# Mutations in a minibinder against a Chloroflexota DUF4139 domain-containing protein

The surface covered by the binder consisted mainly of exposed β-strand edges and the aliphatic and aromatic side chains lying between them. It belonged to the target, a DUF4139 domain-containing protein from Chloroflexota. All structures and outcomes here were computed rather than measured, and real binding may differ.

Target sequence: MGDKRRIHYGYKIEIENLRDTPQTIFVRDHIPVPRDEQIKVKLEASEPKPSEQSNLNQLEWKMTINANSKQTIKYEFSVEHPRVMDVVGLP

Starting minibinder, 65 residues: MKILKAEIDEEGSAIFELSNGLKVKISSNKLAKEIRLKENPDDPSSSIEIEIIPADGSPPYKHYI

In silico complex, binder last:
């Protein structure tokens, strides 16, 4: 793998419902869209798994958070590109 | 929905409270320098755009809730 560089990103989203009633929400995020065919972007892990991942790398989690309760989303993705390429616009 | 409070903690996590009673903490493997928040003016009940600017000079990233 000497001609490629791979960068790993990890995020954790903790959401606490401070109300006495359940709430259903949509959490939306995105991972980079490659602007060059030599750039590879991959969702490596997600817990919970997204409800949807679009062609534009938009991620969506539909969640119900019980009263006075907390939910956590943890996900990771990677970006692989040629080492000689100067990639901009990454997180 | 409105953002009531936003801050960055000692570990670089973004923490904010929303008018619907949600408290959100976003953490990453990169420390945050700045948080920018943008309400969705066309649909205030659906999402808030959160832009986190990493301290290491990496490009900003966005989350929606």

In the starting model, the binder's third strand (Gly21 to Ser28) and the adjoining Asn29 paired with the target backbone from Leu18 to Gly10. Binder Leu22, Val24 and Ile26 covered a hydrophobic patch formed by target Ile13, Ile15 and Ile25. On the binder's sixth strand, Tyr61, His63 and Tyr64 met target Tyr11, Asp29 and Arg28, respectively. Each trial was made from the running best, initially this design, and compared with it.

## 1. K25L

Incorporating K25L was predicted to leave affinity about the same, and the mutation was not kept. Leucine, like lysine, lay against target Glu14 and formed a backbone hydrogen bond with it. Strand pairing uses main-chain atoms, which may explain why the positive charge was dispensable.

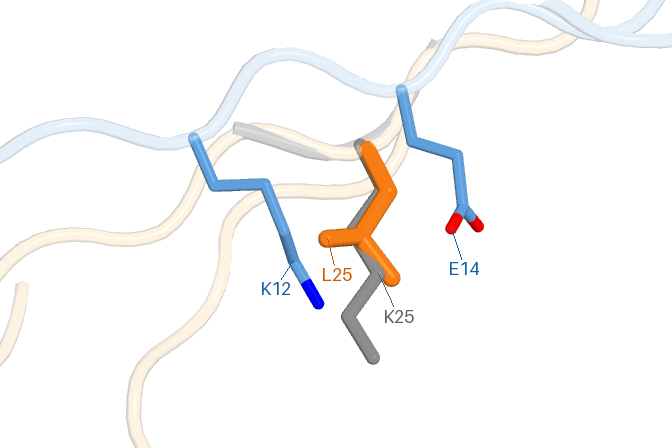
Binder mutation K25L beside target Lys12 and Glu14, with the old side chain in gray, the new one in orange and target residues in blue. Each close-up shows one of several predicted models, with close polar atoms joined by dashes; the discussion ignores those that don't recur across predictions.

## 2. I52F

The I52F variant looked like a better binder than the running best in the prediction and was carried forward. Ile52, on the binder's fifth strand, had made no consistent target contact, whereas phenylalanine reached target Tyr11. The larger ring probably filled space beside that tyrosine. Binder Ser28 and Asn29 also gained hydrogen bonds to the backbone of target Gly10, and Asn29 settled against target Tyr9.

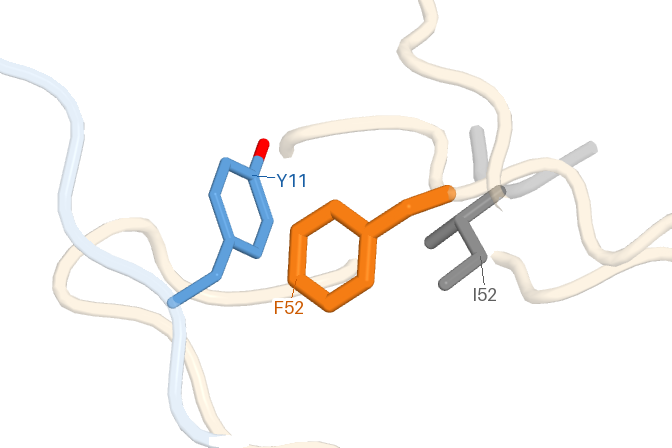
Binder mutation I52F with target Tyr11.

## 3. E17L and I65Y

The bottom line on E17L with I65Y was poorer predicted binding, and both were discarded. Binder position 17 only grazed target Leu18 with either side chain. Binder Ile65 had rested on target Val27, while tyrosine merely brushed target Ile13, Arg28 and Asp29. Loss of a compact hydrophobic contact was a plausible cause, but neither mutation was tested alone.

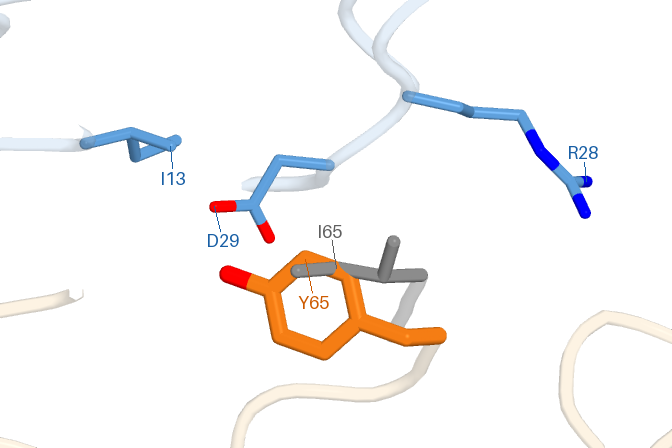
Binder mutation I65Y with target Ile13, Arg28 and Asp29, the old binder superimposed on the new pose.

## 4. I48V

Incorporating I48V was expected to boost affinity, and it joined I52F in the running best. Neither side chain at this fifth-strand position made a lasting contact with the target. Elsewhere, binder Asn29 came to lie against target Gly10, while binder Ser28 lost its hydrogen bond to that residue. These changes did not clearly explain the gain.

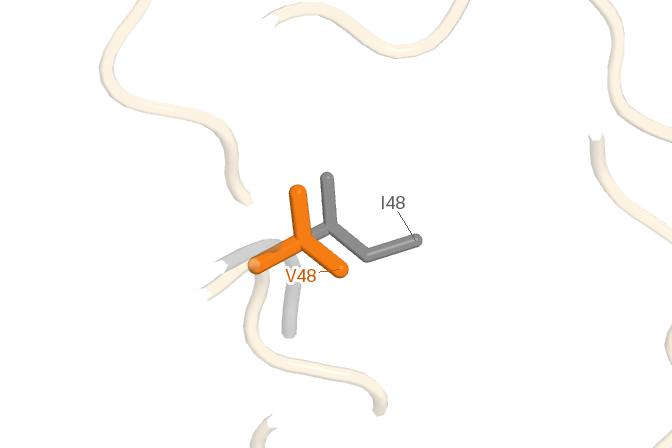
Binder mutation I48V, with no target residue near enough to be shown.

## 5. K25H and Y64F

As modelled, the K25H/Y64F variant looked like neither a better nor a worse binder than the running best, which stayed unchanged. Binder His25 retained backbone pairing with target Glu14 and added a side-chain hydrogen bond to it. Binder Phe64, like tyrosine, paired with the backbone of target Arg28 and lay against Arg28 and His30, suggesting that the hydroxyl contributed little.

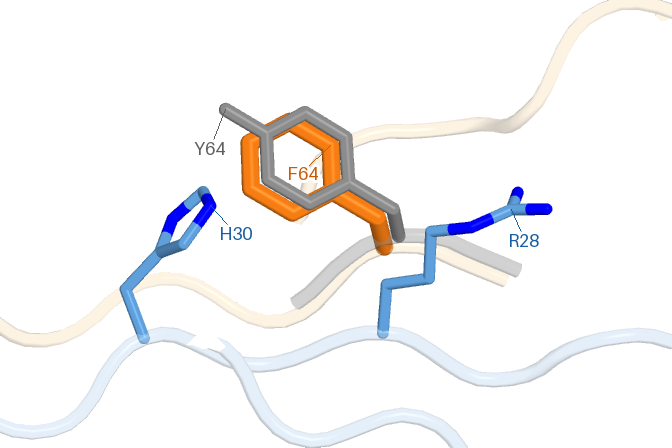
Binder mutation Y64F with target Arg28 and His30.

## 6. F16L and Y61Q

For F16L with Y61Q, the computed result was improved binding, and both were carried forward. Binder position 16 had no persistent target contact before or after. Binder Gln61 preserved the tyrosine's contacts with target Tyr11 and Phe77, and added hydrogen bonds to target Tyr75 and the backbone of His30. A flexible amide that can both donate and accept hydrogen bonds appeared to suit this partly aromatic, partly polar site. However, F16L could have contributed through the binder's own fold, so the gain could be assigned only to the pair.

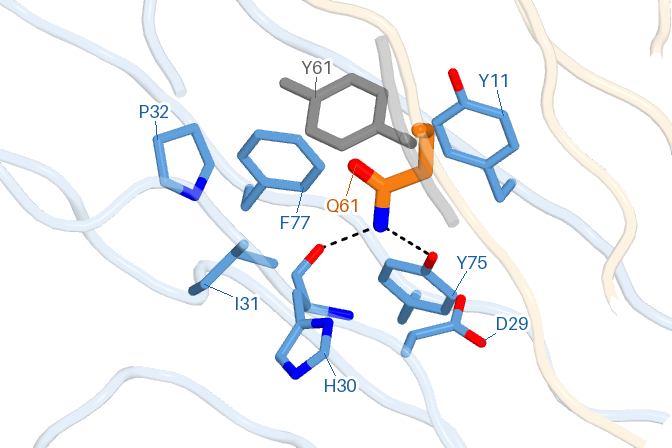
Binder mutation Y61Q among target residues including Tyr11, His30, Tyr75 and Phe77.

## 7. G21R

Incorporating G21R was not expected to alter affinity appreciably, so glycine was retained. Arginine maintained the backbone pairing with target Leu18 and added contact with target Leu18 and Arg19, but binder Ser19 lost its hydrogen bond to Arg19. The gain and loss may have offset each other.

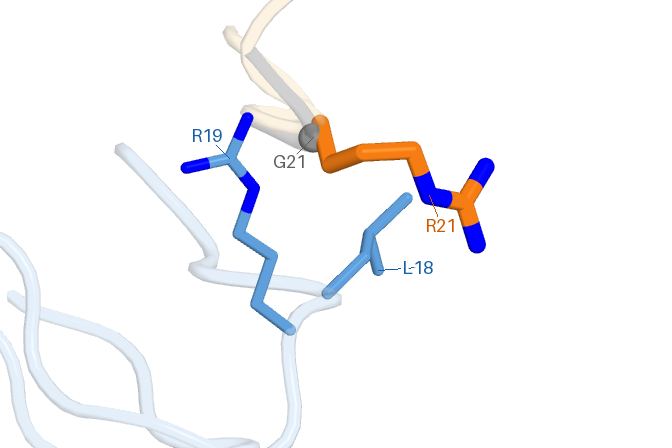
Binder mutation G21R with target Leu18 and Arg19.

## 8. V24I

The V24I variant looked comparable to the running best in predicted binding and was not adopted. Both side chains sat against target Ile15. Valine and isoleucine are β-branched, hydrophobic and well suited to strands, and the extra carbon apparently added little.

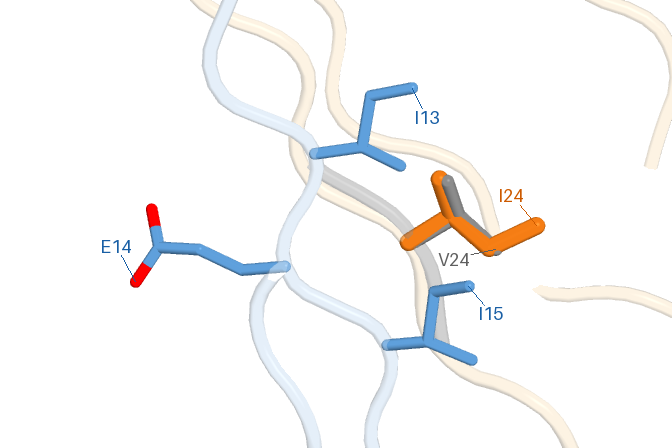
Binder mutation V24I with target Ile13, Glu14 and Ile15.

## 9. K62E

The bottom line on K62E was much poorer predicted binding, and lysine was kept. Binder Lys62 had only skimmed target Arg28, Asp29 and His30, whereas Glu62 met target Leu56 in a shifted pose. Binder Val48 and Ile50 now paired with the backbone of target Phe26 and Arg28. Meanwhile, binder Ile26 left target Ile13, and binder Asn29 lost its contacts with target His8 and Tyr9. Charge reversal near target Asp29 may have disfavored the original arrangement, although the lysine's faint contacts did not establish this.

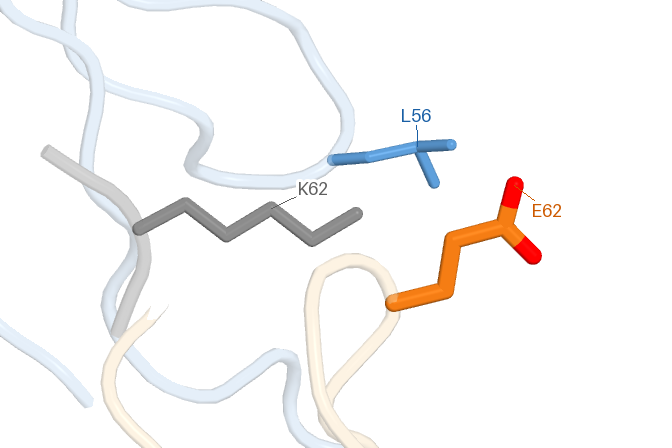
Binder mutation K62E with target Leu56, the old binder superimposed on the new pose.

## 10. H63T

Incorporating H63T left computed affinity essentially unaltered, and histidine remained. Threonine still touched and hydrogen-bonded to target Asp29 but no longer reached target Tyr11. Binder Gln61 lost contact with target Phe77, and at target Gly10 a hydrogen bond from binder Ser28 replaced a packing contact from Asn29. Preserving the polar interaction with Asp29 may have been sufficient at this position.

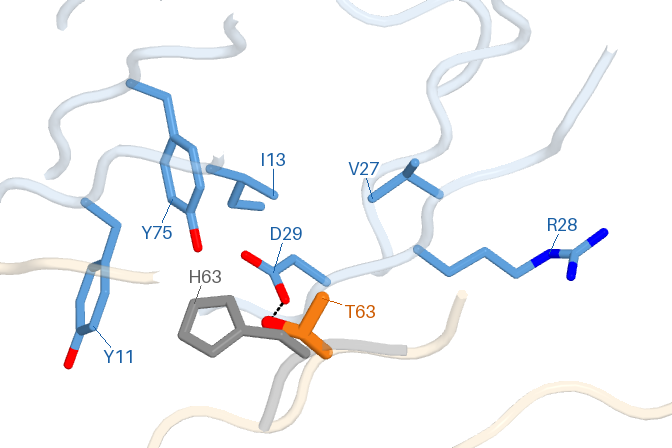
Binder mutation H63T among target residues including Tyr11, Asp29 and Tyr75.

## 11. I26K

In the prediction, the I26K variant looked like a far worse binder than the running best and was rejected. Lysine retained contact with target Ile13 and formed a salt bridge with target Asp29. However, binder Val24 separated from target Ile15, and the hydrogen bonds from binder Asn29 to target His8 and from binder Gln61 to target Tyr75 disappeared. Placing a charge in this hydrophobic patch probably cost more than the salt bridge returned.

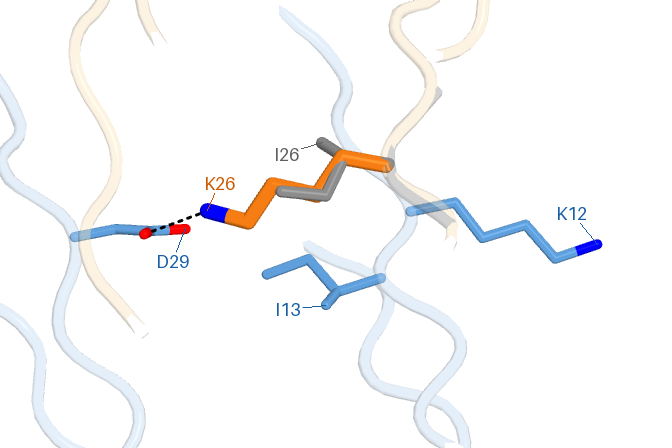
Binder mutation I26K with target Lys12, Ile13 and Asp29.

## 12. S19W and N29V

For S19W with N29V, the modelled result was much poorer binding, and neither was retained. Binder Trp19 kept the backbone hydrogen bond to target Arg19. Binder Asn29 had hydrogen-bonded to the backbone of target His8 and Gly10 and nestled against Tyr9, while valine made only a glancing contact with Gly10. Binder Ser58 also lost contact with Tyr9, although Ser28 gained a hydrogen bond to Gly10. Removal of the asparagine amide seemed the likelier cause, but it was not tested alone.

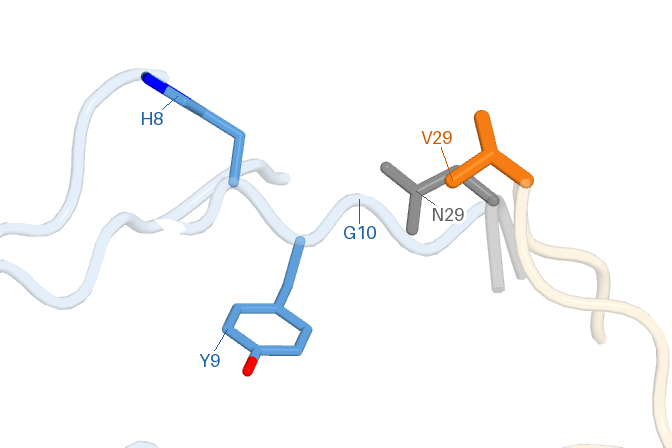
Binder mutation N29V with target His8, Tyr9 and Gly10.

## 13. Y64D

Incorporating Y64D was predicted to reduce affinity sharply, so tyrosine stayed. Binder Tyr64 had paired with the backbone of target Arg28 and leaned against that residue. Asp64 instead formed a salt bridge with target Arg35, with the binder in a different pose. Because phenylalanine had preserved the local contacts in trial 5, the aromatic ring probably helped hold this strand in place. Aspartate lacks that surface and is also a poor strand former.

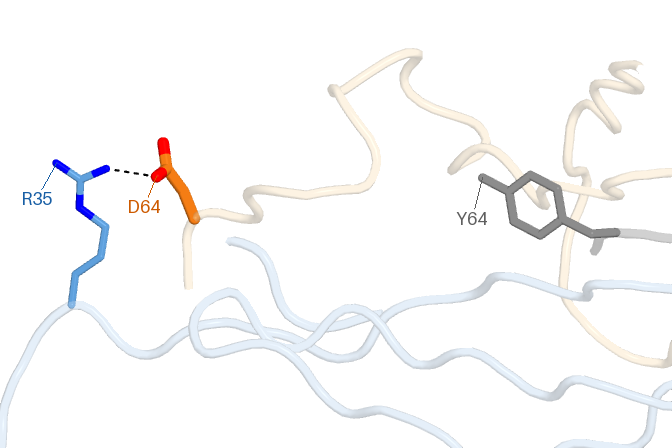
Binder mutation Y64D with target Arg35, the old binder superimposed on the new pose.

## 14. V24H and K25H

As modelled, the V24H/K25H variant looked like a worse binder than the running best and was set aside. Binder His24 still met target Ile15, while His25 kept only its backbone pairing with target Glu14. Binder Ser58 and Ile65 lost contact with target Tyr9 and Val27, as binder Leu22 and Gln61 gained contact with target Gln23 and Pro91. K25H had been tolerated in trial 5, so a polar ring at position 24, where valine and isoleucine both fitted, was the more probable liability, though no variant isolated it.

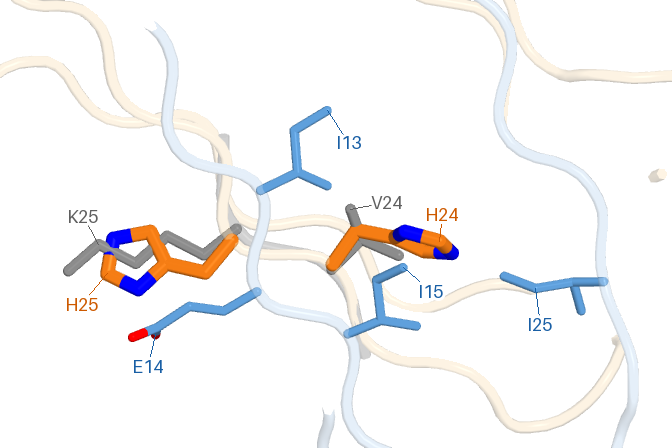
Binder mutations V24H and K25H with target Ile13, Glu14, Ile15 and Ile25.

## 15. N20K and K30N

The bottom line on N20K with K30N was that predicted binding was largely unaffected, and neither was kept. Binder Lys20 preserved the hydrogen bonds to target Arg19 and Gln23, which used its backbone, while binder Asn30 touched target Tyr9 more lightly than lysine had. Binder Ser19 lost its bond to Arg19, and binder Leu22 lost contact with target Ile15 and Ile25. A new hydrogen bond from binder Ser28 to target Gly10 may have partly compensated.

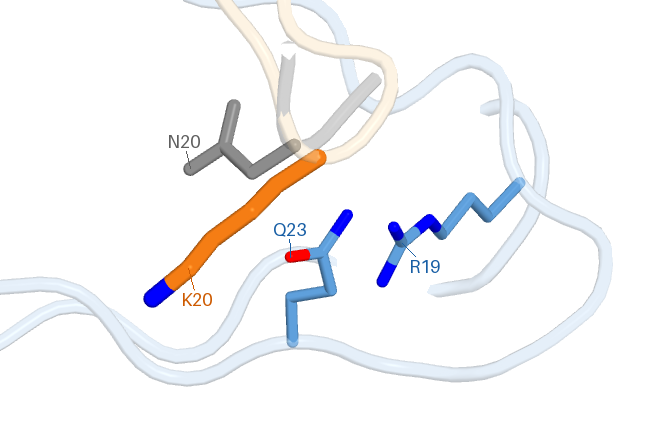
Binder mutation N20K with target Arg19 and Gln23.

## 16. S19L

Incorporating S19L was expected to make little difference to affinity, and serine was retained. Leucine made the same backbone hydrogen bond to target Arg19 as serine and tryptophan had. This loop contact therefore appeared indifferent to the side chain, consistent with N29V being the more damaging mutation in trial 12.

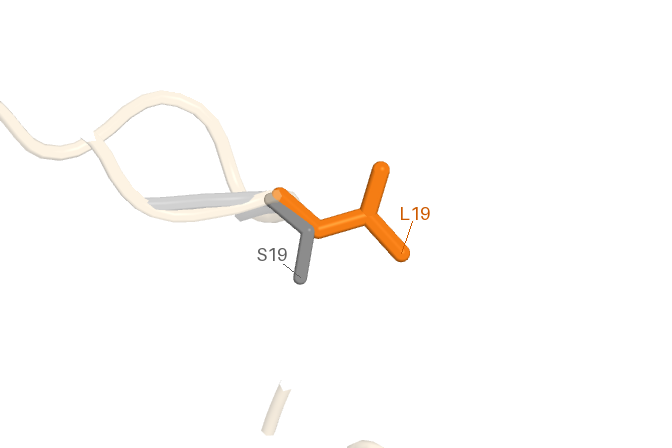
Binder mutation S19L, with no target residue near enough to be shown.

## The final design and the target's preferences

The best design overall came from trial 6 and carried F16L, I48V, I52F and Y61Q. It was predicted to bind far better than the starting design, and its interface was modelled with confidence.

Final sequence: MKILKAEIDEEGSAILELSNGLKVKISSNKLAKEIRLKENPDDPSSSVEIEFIPADGSPPQKHYI

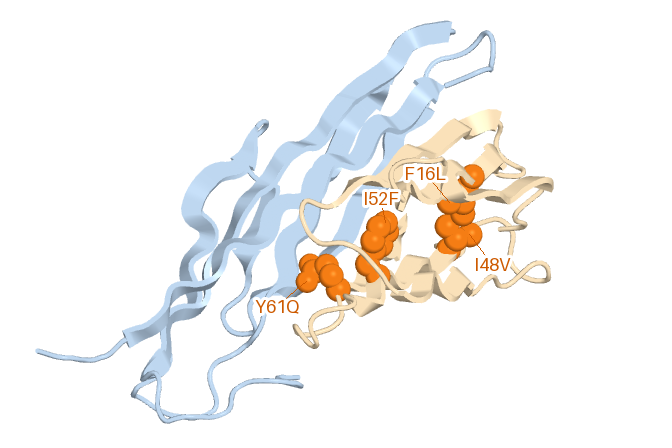
The whole final complex, with the target in pale blue, the binder in pale orange and side chains that differ from the start as orange spheres.

The predictions favored a binder that paired with the target backbone both from Gly10 to Leu18 and at Arg28, and covered the side chains in between. Branched hydrophobic residues at binder positions 24 and 26 suited target Ile15 and Ile13, as did phenylalanine at 52 for target Tyr11 and isoleucine at 65 for target Val27. An aromatic ring at binder position 64 suited target Arg28. The favored polar residues had specific partners: binder Asn29 at the backbone of target His8 and Gly10, Gln61 (introduced together with Leu16) at target His30 and Tyr75, and histidine or threonine at 63 beside target Asp29. Valine was preferred at binder position 48 without an evident contact to explain it.

Binder positions 19, 20, 21 and 25, which engaged the target largely through their backbones, tolerated substitution without benefit. The predictions argued most strongly against lysine at binder position 26, glutamate at 62, aspartate at 64 and the paired change that removed Asn29. The pairs containing His24 or Tyr65 were also disfavored. Where new salt bridges formed, they did not make up for disrupted strand pairing or hydrophobic contact.